# Redesigning a minibinder for a pRiA4b Orf3-like protein

The target is the plasmid pRiA4b Orf3-like domain-containing protein.

Target sequence: MQKIISKGRCRICKKEFSQSGIKKHIQSCDKDNGKEKVFLIKADAGPFWVYFEIEANKTLKQLDQFLRDLWLECRGHLSAFTINKQRYSIYEQELDYDEKSMDVELKEILESKIKFNHEYDFGTTTELNLECLKAKDGNKEINIIARNEPIDFKCEKCDAMAEEVCVQCVWDGKGFACKKCLKQHKCVEPCFLPIVNSPRIGMCGFTGEECKLLNE

Starting binder: SEEEREELIRELMRLLIELFHIRRYLRNGGSEREVRDRYYPGFNPSLEEAEEMIAEVQAILERLRQ

Computed backbone of the complex, before any changes:
Amino acid sequence: MQKIISKGRCRICKKEFSQSGIKKHIQSCDKDNGKEKVFLIKADAGPFWVYFEIEANKTLKQLDQFLRDLWLECRGHLSAFTINKQRYSIYEQELDYDEKSMDVELKEILESKIKFNHEYDFGTTTELNLECLKAKDGNKEINIIARNEPIDFKCEKCDAMAEEVCVQCVWDGKGFACKKCLKQHKCVEPCFLPIVNSPRIGMCGFTGEECKLLNE
Amino acid sequence: SEEEREELIRELMRLLIELFHIRRYLRNGGSEREVRDRYYPGFNPSLEEAEEMIAEVQAILERLRQ
């Protein structure tokens, strides 16, 4: 697997930060500038990360939809949160005895410093690490404060940037190819997907086309 | 139309990739019941069925590219 370093820009101060540097900065750069009660939340998967504010009276279902719109949606797979050892499933029609629906407000289950998980697609699972950093005053709806910029994956065969990845080889951290080297890729049954700014690249036919916020 | 053909090709490619994953899972000792539990009800192919579906989708894609 390539060792990837990602960077991104704080939308408040416009300065660029590494993944390790942005967390402390965003909490000190963060100003109360609205009348709504919101949570400042981080979500990450490896080098992919986002900081956003969401109204505390939004539901887990609305947070789930935001994550789908940002990074995940590809054919309506099932998803679940795990928060304080409680599982919350999108599939309300068949809840296990130890599961709850996502029809619950964030203010009822989140607080400052709580860490939780999200899983999308139980066949080829994408797992996100989330943390509620703090409660604060802010604006309505869901607002992205910072996120990693598109990652430059290198082609396996040359010094160019990869544009696609082989779905067979991606499981071993391989198969990244530029447009020229795509035709030279050799494996059993090669099949390619585009590289986009999402932790779901190379999985289950994912192209990012259904992610409304992918490039926001 | 050309747009409808391209959309069908995209949908078949998505299905093919999902079938590749199912085949990989089953070849590595996964159970047919676990495939059902990971996917929507009614999509629970055996390894043999998944391989047959892969061949059928590949044949359709080859015809569409002519």
């Amino acid at each position: 697997m390539q060792k990837i370093i990602s960077k991104g820009r704080c939308r408040i101060c416009k300065k660029e930060f590494s993944q390790s540097g942005i967390k402390k900065h965003i909490q000190s750069c963060d100003k109360d500038n609205g009348k709504e009660k919101v949570f400042l939340i981080k979500a990450d998967a490896g080098p992919f990360w986002v900081y956003f504010e969401i109204e505390a009276n939004k539901t887990l279902k609305q947070l789930d939809q935001f994550l789908r719109d940002l990074w995940l949606e590809c054919r309506g797979h099932l998803s679940a949160f795990t928060i304080n050892k409680q599982r919350y499933s999108i599939y309300e029609q068949e809840l296990d005895y130890d599961e709850k629906s996502m029809d619950v407000e964030l203010k009822e289950i989140l607080e400052s410093k709580i860490k939780f998980n999200h899983e999308y697609d139980f066949g080829t699972t994408t797992e996100l690490n989330l943390e509620c950093l703090k409660a604060k005053d802010g604006n309505k709806e869901i607002n992205i404060i910072a996120r990693n910029e598109p990652i430059d994956f290198k082609c396996e065969k040359c010094d160019a940037m990869a544009e696609e990845v082989c779905v067979q080889c991606v499981w071993d951290g391989k198969g990244f190819a530029c447009k020229k080297c795509l035709k030279q890729h050799k494996c059993v049954e090669p099949c390619f997907l585009p590289i986009v700014n999402s932790p779901r690249i190379g999985m289950c036919g994912f192209t990012g086309e259904e992610c409304k916020l992918l490039n926001e | 139309s050309e747009e409808e053909r391209e959309e069908l090709i995209r949908e078949l490619m998505r299905l093919l990739i999902e079938l590749f994953h199912i085949r990989r899972y089953l070849r590595n000792g996964g159970s047919e019941r676990e495939v059902r539990d990971r996917y929507y009800p009614g999509f629970n192919p055996s390894l043999e069925e998944a391989e047959e579906m892969i061949a059928e989708v590949q044949a359709i894609l080859e015809r569409l590219r002519q």

All structures and binding outcomes here are computational predictions, and none has been measured.

## Y to A at position 39

What follows from trimming an aromatic side chain on the binder's second helix?

Predicted affinity rises, and this variant becomes the working design. Y39 only grazes target G123, whereas A39 rests against target F122. Binder R38 leaves F122 to pair with target D96, and binder Y40 meets G123. The smaller residue probably lets this segment settle better.

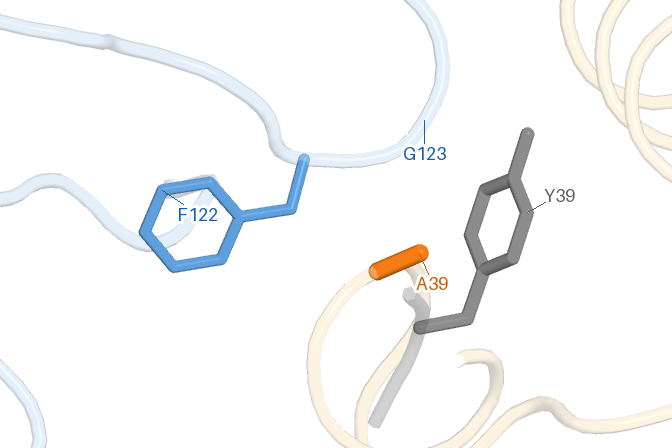
Y to A at position 39, with the old side chain gray, the new one orange, and target F122 and G123 blue. These views use one predicted model apiece and draw its polar contacts as dashes; the text counts only contacts that most of the models share.

## R to I at position 14, F to I at 20, H to N at 21, R to F at 23

How do these uncharged replacements on the first helix fare?

The predicted effect is strongly negative, so they are dropped. In the working design, the arginines form salt bridges with target E189, E209 and E210, which hydrophobic residues cannot do. That loss may contribute, but the variant cannot be placed reliably on the target.

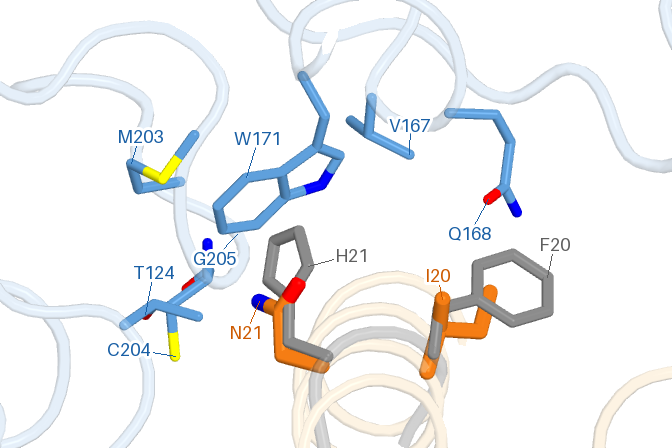
H to N at position 21 and F to I at 20, overlaid on the earlier pose near target Q168, W171 and C204.

## R to D at position 14, I to L at 17, A to L at 39, P to I at 41

What if a first-helix charge reversal accompanies new aliphatic side chains?

Predicted affinity falls, and the working design stands. The binder shifts, with D14 pairing with target R75 instead of E209 and E210. L17 loses target L193 and C204, L39 leaves target F122, and loop residue I41 lacks proline's contact with target L78. No single loss can be blamed.

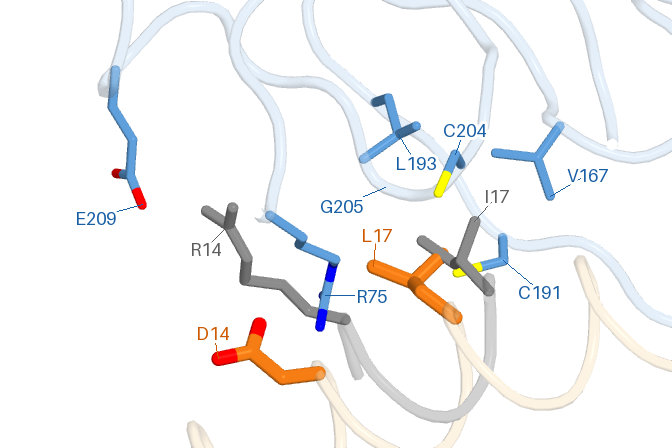
I to L at position 17 and R to D at 14, near target R75, L193 and E209.

## F to D at position 20

Can an acid stand in for this first-helix ring?

The replacement is expected to hurt badly and is discarded. Binder F20 lies against target Q168 and E189, while the variant has no dependable pose. Aspartate removes a broad packing surface and plausibly repels E189.

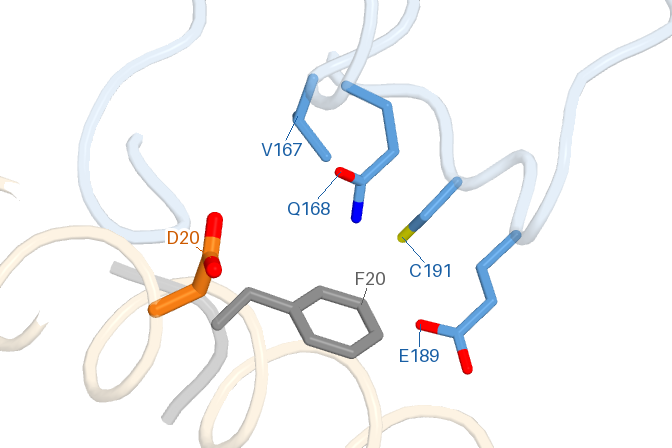
F to D at position 20, beside target V167, Q168, E189 and C191.

## E to L at position 18, H to F at 21, R to Q at 24

Does a less polar first helix suit the target?

The predicted effect is negative, so nothing carries forward. In the working design, E18 pairs with target R75, H21 hydrogen-bonds to the target's C204 backbone, and R24 leans on target W171. Any of these could be disrupted, though the variant's placement is too uncertain to tell.

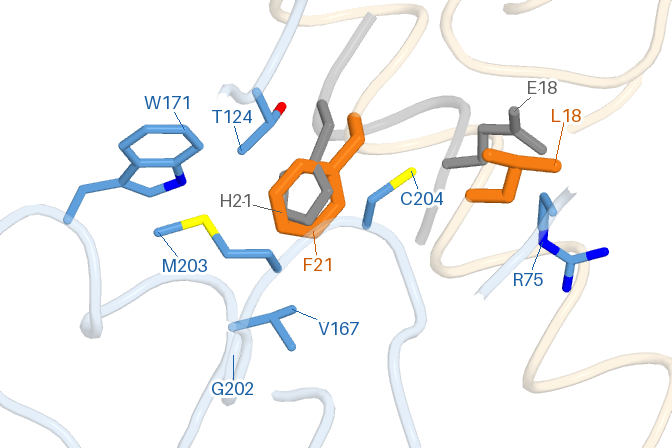
H to F at position 21 and E to L at 18, near target R75, W171 and C204.

## Y to V at position 25, R to E at 38, A to M at 39

What comes of altering the first and second helices together?

Predicted affinity is about level, and the working design stays. In a shifted pose, V25 keeps tyrosine's contact with target G123, while M39 loses target F122. Position 38 trades a salt bridge with target D96 for one with R75, but approaches the target's acidic D121. Gains and losses may cancel.

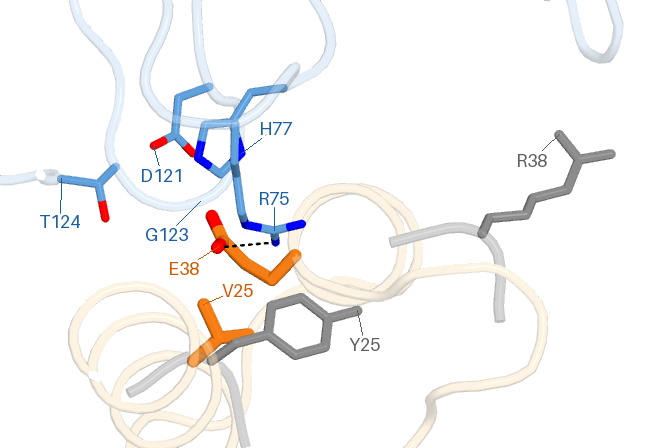
R to E at position 38 and Y to V at 25, overlaid on the new pose near target R75, D121 and G123.

## Y to F at position 40

Does this binder loop residue need its hydroxyl?

The predicted effect is neutral, and the variant is not adopted. Either ring sits against target G123, suggesting that the hydroxyl adds little.

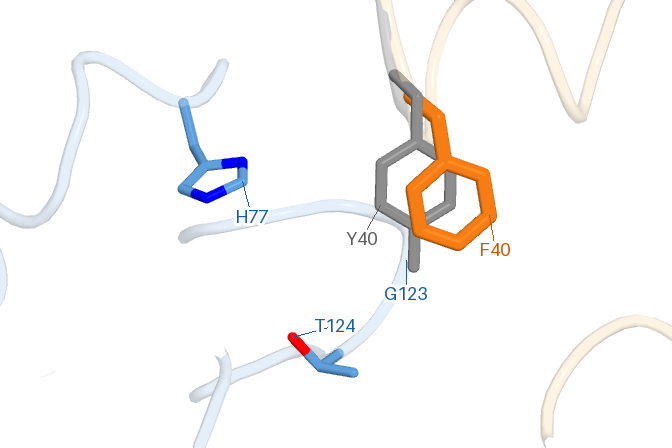
Y to F at position 40, beside target H77, G123 and T124.

## R to H at position 38

What happens when histidine replaces this second-helix arginine?

Predicted affinity hardly moves, so arginine stays. H38 gives up the salt bridge to target D96 and finds no lasting partner, which implies that the bridge is dispensable.

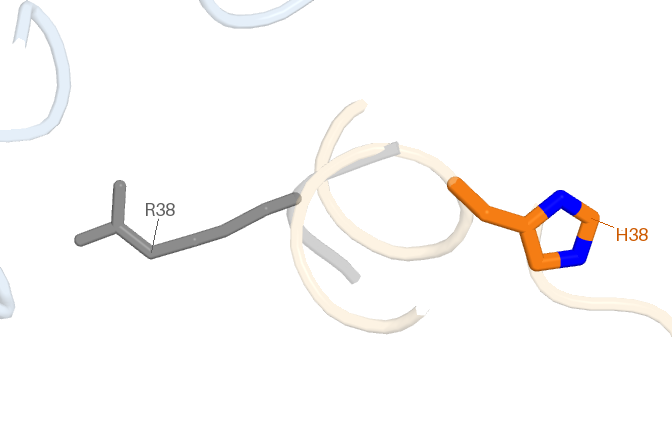
R to H at position 38, overlaid on the new pose, with no target residue close enough to draw.

## R to I at position 23

How does a branched hydrophobic residue serve at this first-helix site?

It is expected to hurt and is rejected. Binder R23 forms a salt bridge with target E189, and with isoleucine no trustworthy pose emerges. The charge pair probably helps anchor the helix.

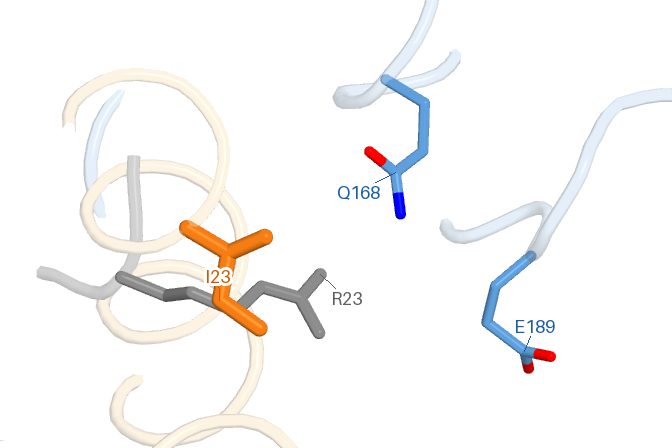
R to I at position 23, near target Q168 and E189.

## H to D at position 21

What does a short acid do in place of the first helix's histidine?

Little changes in predicted affinity, and the working design is retained. D21 loses histidine's packing against target T124, W171, M203 and C204 but keeps a hydrogen bond to the C204 backbone. That bond may matter more than bulk, although a new hydrogen bond from binder Q58 to target E189 could also compensate.

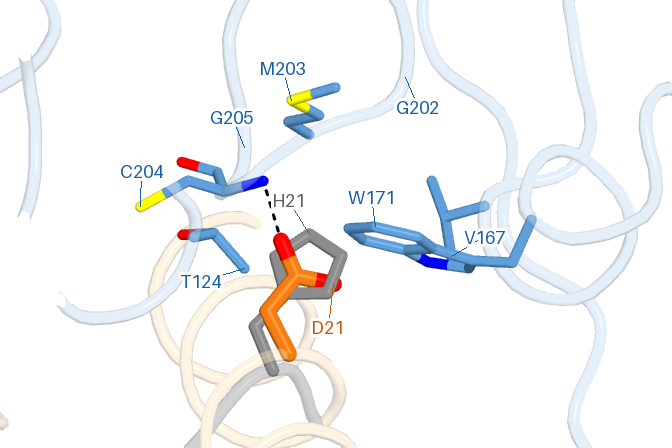
H to D at position 21, among target T124, W171, M203 and C204.

## R to H at position 24

Is histidine interchangeable with arginine late in the first helix?

Predicted affinity falls, so R24 remains. Both residues touch target W171, though binder F20 loses target Q168 in the variant. Arginine's positive charge may suit the tryptophan ring better, but the contacts do not settle this.

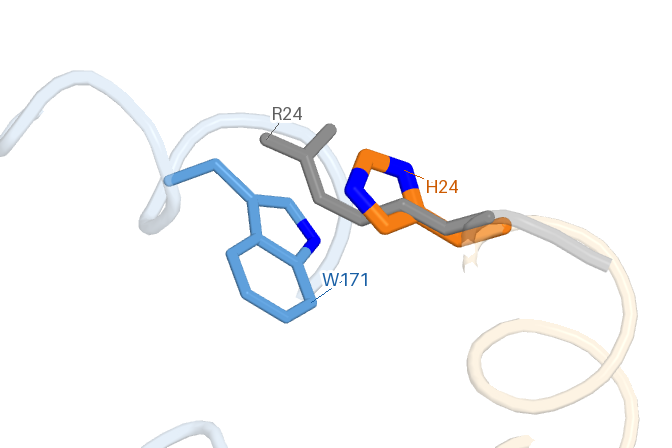
R to H at position 24, beside target W171.

## M to K at position 13, E to R at 18, H to D at 21, Y to F at 40

What if two earlier replacements join new positive charges on the first helix?

The predicted effect is positive, and all four enter the working design. K13 keeps methionine's contact with target C191 and adds a hydrogen bond to the target's F192 backbone. D21 still bonds to target C204, and F40 still meets target G123. R18 swaps a salt bridge with target R75 for a like-charge encounter. The K13 bond may explain the gain, but no variant isolates it.

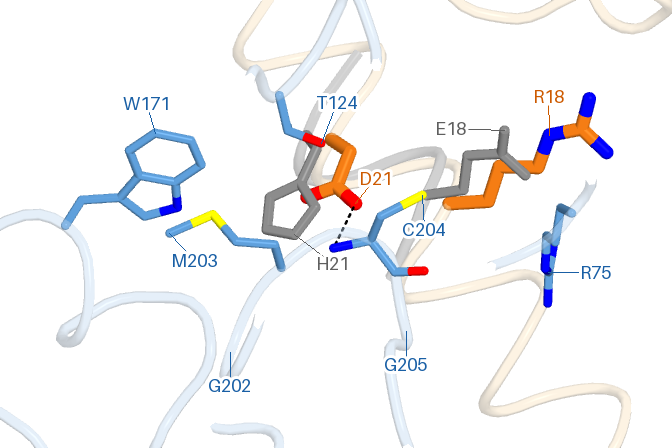
H to D at position 21 and E to R at 18, near target R75, T124 and C204.

## I to A at position 17

What is the effect of shrinking a hydrophobic residue midway along the first helix?

This replacement is expected to help and is kept. I17 touches target C191, L193, C204 and G205, whereas A17 meets V167 and L193. Binder L16 now reaches target C191, and binder R14 reaches target T207. A smaller side chain seems to let its neighbours fit more closely.

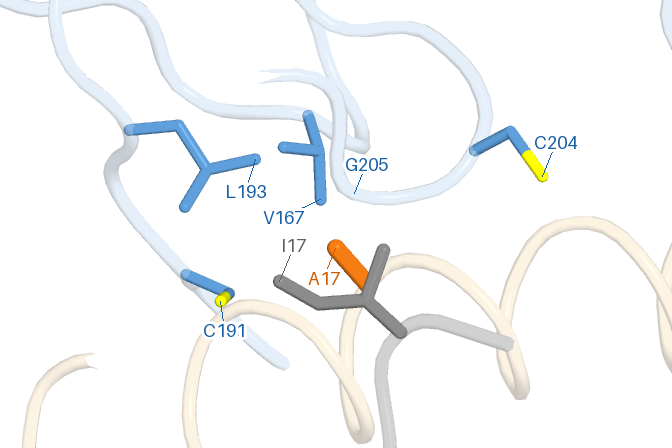
I to A at position 17, among target V167, C191, L193, C204 and G205.

## S to T at position 31, R to Y at 38, P to L at 45

How does a second-helix tyrosine fare alongside two loop replacements?

Predicted affinity rises, making this the working design. Y38 gives up arginine's bridge to target D96, keeps target L78 and adds F122. Binder R18 and P41 gain hydrogen bonds with target C204 and R75, respectively. Positions 31 and 45 have no stable target contact before or after, so aromatic packing is a plausible cause, though untested alone.

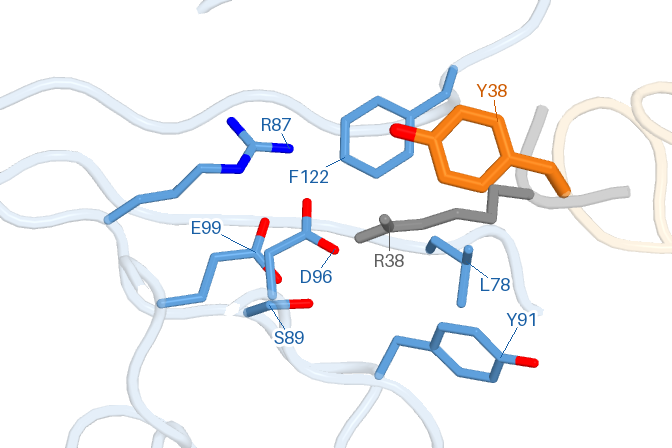
R to Y at position 38, near target L78, D96 and F122.

## R to K at position 14, R to Q at 18, F to E at 20, Q to R at 58

What results from redistributing charge across the first and third helices?

Predicted affinity falls sharply, and the variant is set aside. K14 keeps a salt bridge with target E209 but loses E210 and the G205 backbone. Q18 loses the hydrogen bond to target C204. E20 bonds to target Q168, yet sacrifices ring packing and puts negative charge beside target E189. A new bridge from R58 to E189 apparently cannot offset all this.

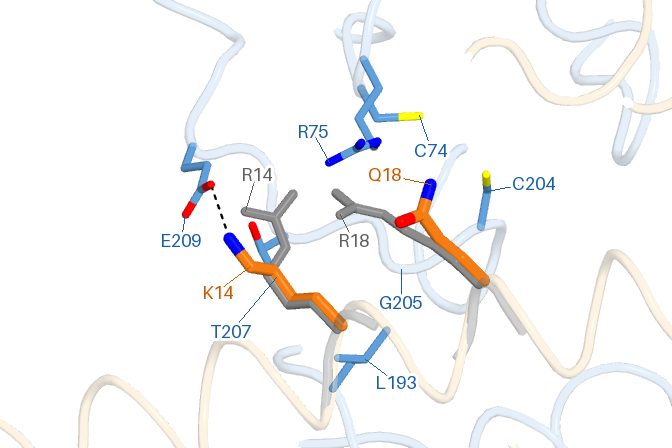
R to K at position 14 and R to Q at 18, near target C204, G205 and E209.

## Y to R at position 38, A to R at 39, F to Y at 40

How does the target receive a more polar second helix and loop?

These replacements are expected to hurt, and none is kept. The arginines merely brush target H77 and L78, losing Y38's packing and A39's backbone hydrogen bond to H77. Y40 slips off target G123. Since tyrosine and phenylalanine perform alike at 40 when compared alone, the arginines are the likelier cause.

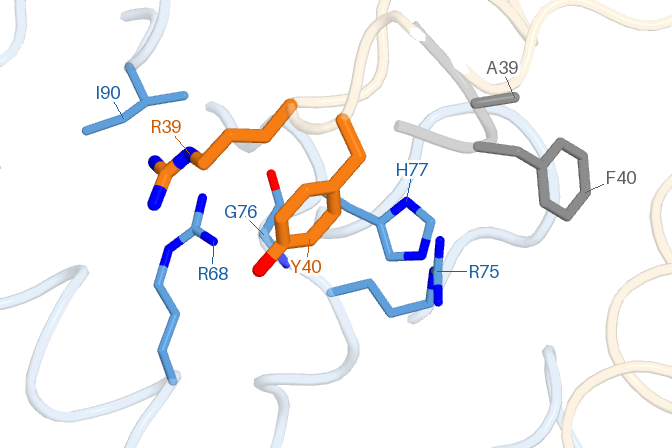
A to R at position 39 and F to Y at 40, overlaid on the new pose near target R75, G76 and H77.

## R to L at position 14, R to W at 24, Y to L at 25

Can hydrophobic side chains take over these first-helix sites?

The predicted effect is strongly negative, leaving the working design unchanged. The binder shifts, and L14 touches target G205 without arginine's bridges to E209 and E210. W24 and L25 lose hold of target W171 and G123, respectively. Lost charge pairing and lost packing may both contribute.

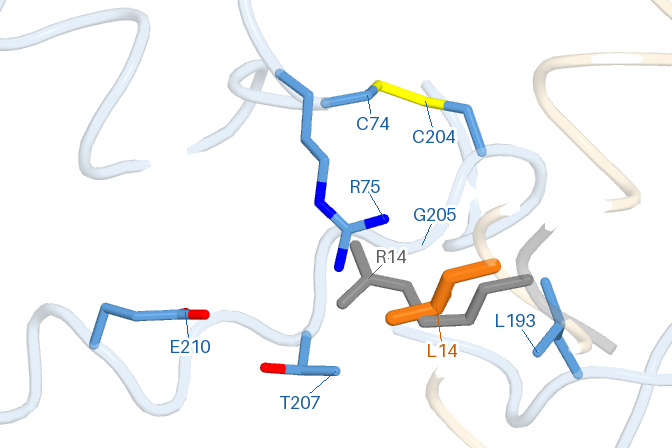
R to L at position 14, near target G205, T207 and E210.

## The final design

The best design is the variant that adds T31, Y38 and L45 to the previously adopted K13, A17, R18, D21, A39 and F40. Its predicted binding is far better than the starting binder's, and its interface is modelled with confidence.

Final sequence: SEEEREELIRELKRLLARLFDIRRYLRNGGTEREVRDYAFPGFNLSLEEAEEMIAEVQAILERLRQ

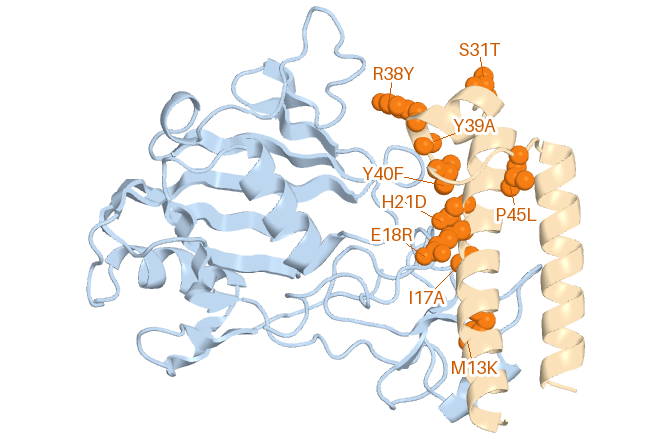
The final complex, with the target pale blue, the binder pale orange, and side chains that differ from the start as orange spheres.

## What this target wants from a binder

The predictions favor a first helix with an aromatic F20 against target V167, Q168, E189 and C191, a positive R23 paired with E189, and R24 against target W171. Single replacements support each choice. Binder R14, paired with target E209 and E210, also appears important, although it is only ever replaced in combination.

Nearby, they favor a small residue at binder position 17 and accept histidine or aspartate at 21, bonding to the target's C204 backbone. Binder K13 and R18 add hydrogen bonds to the target backbone, with their separate value unknown. On the second helix and loop, the preferred arrangement is a small A39 between aromatic rings, with Y38 on target L78 and F122, and F40 on target G123.

The predictions argue against an acid at binder position 20, against replacing the arginines at 14, 23 and 24, and against assuming that a larger hydrophobic side chain fits better.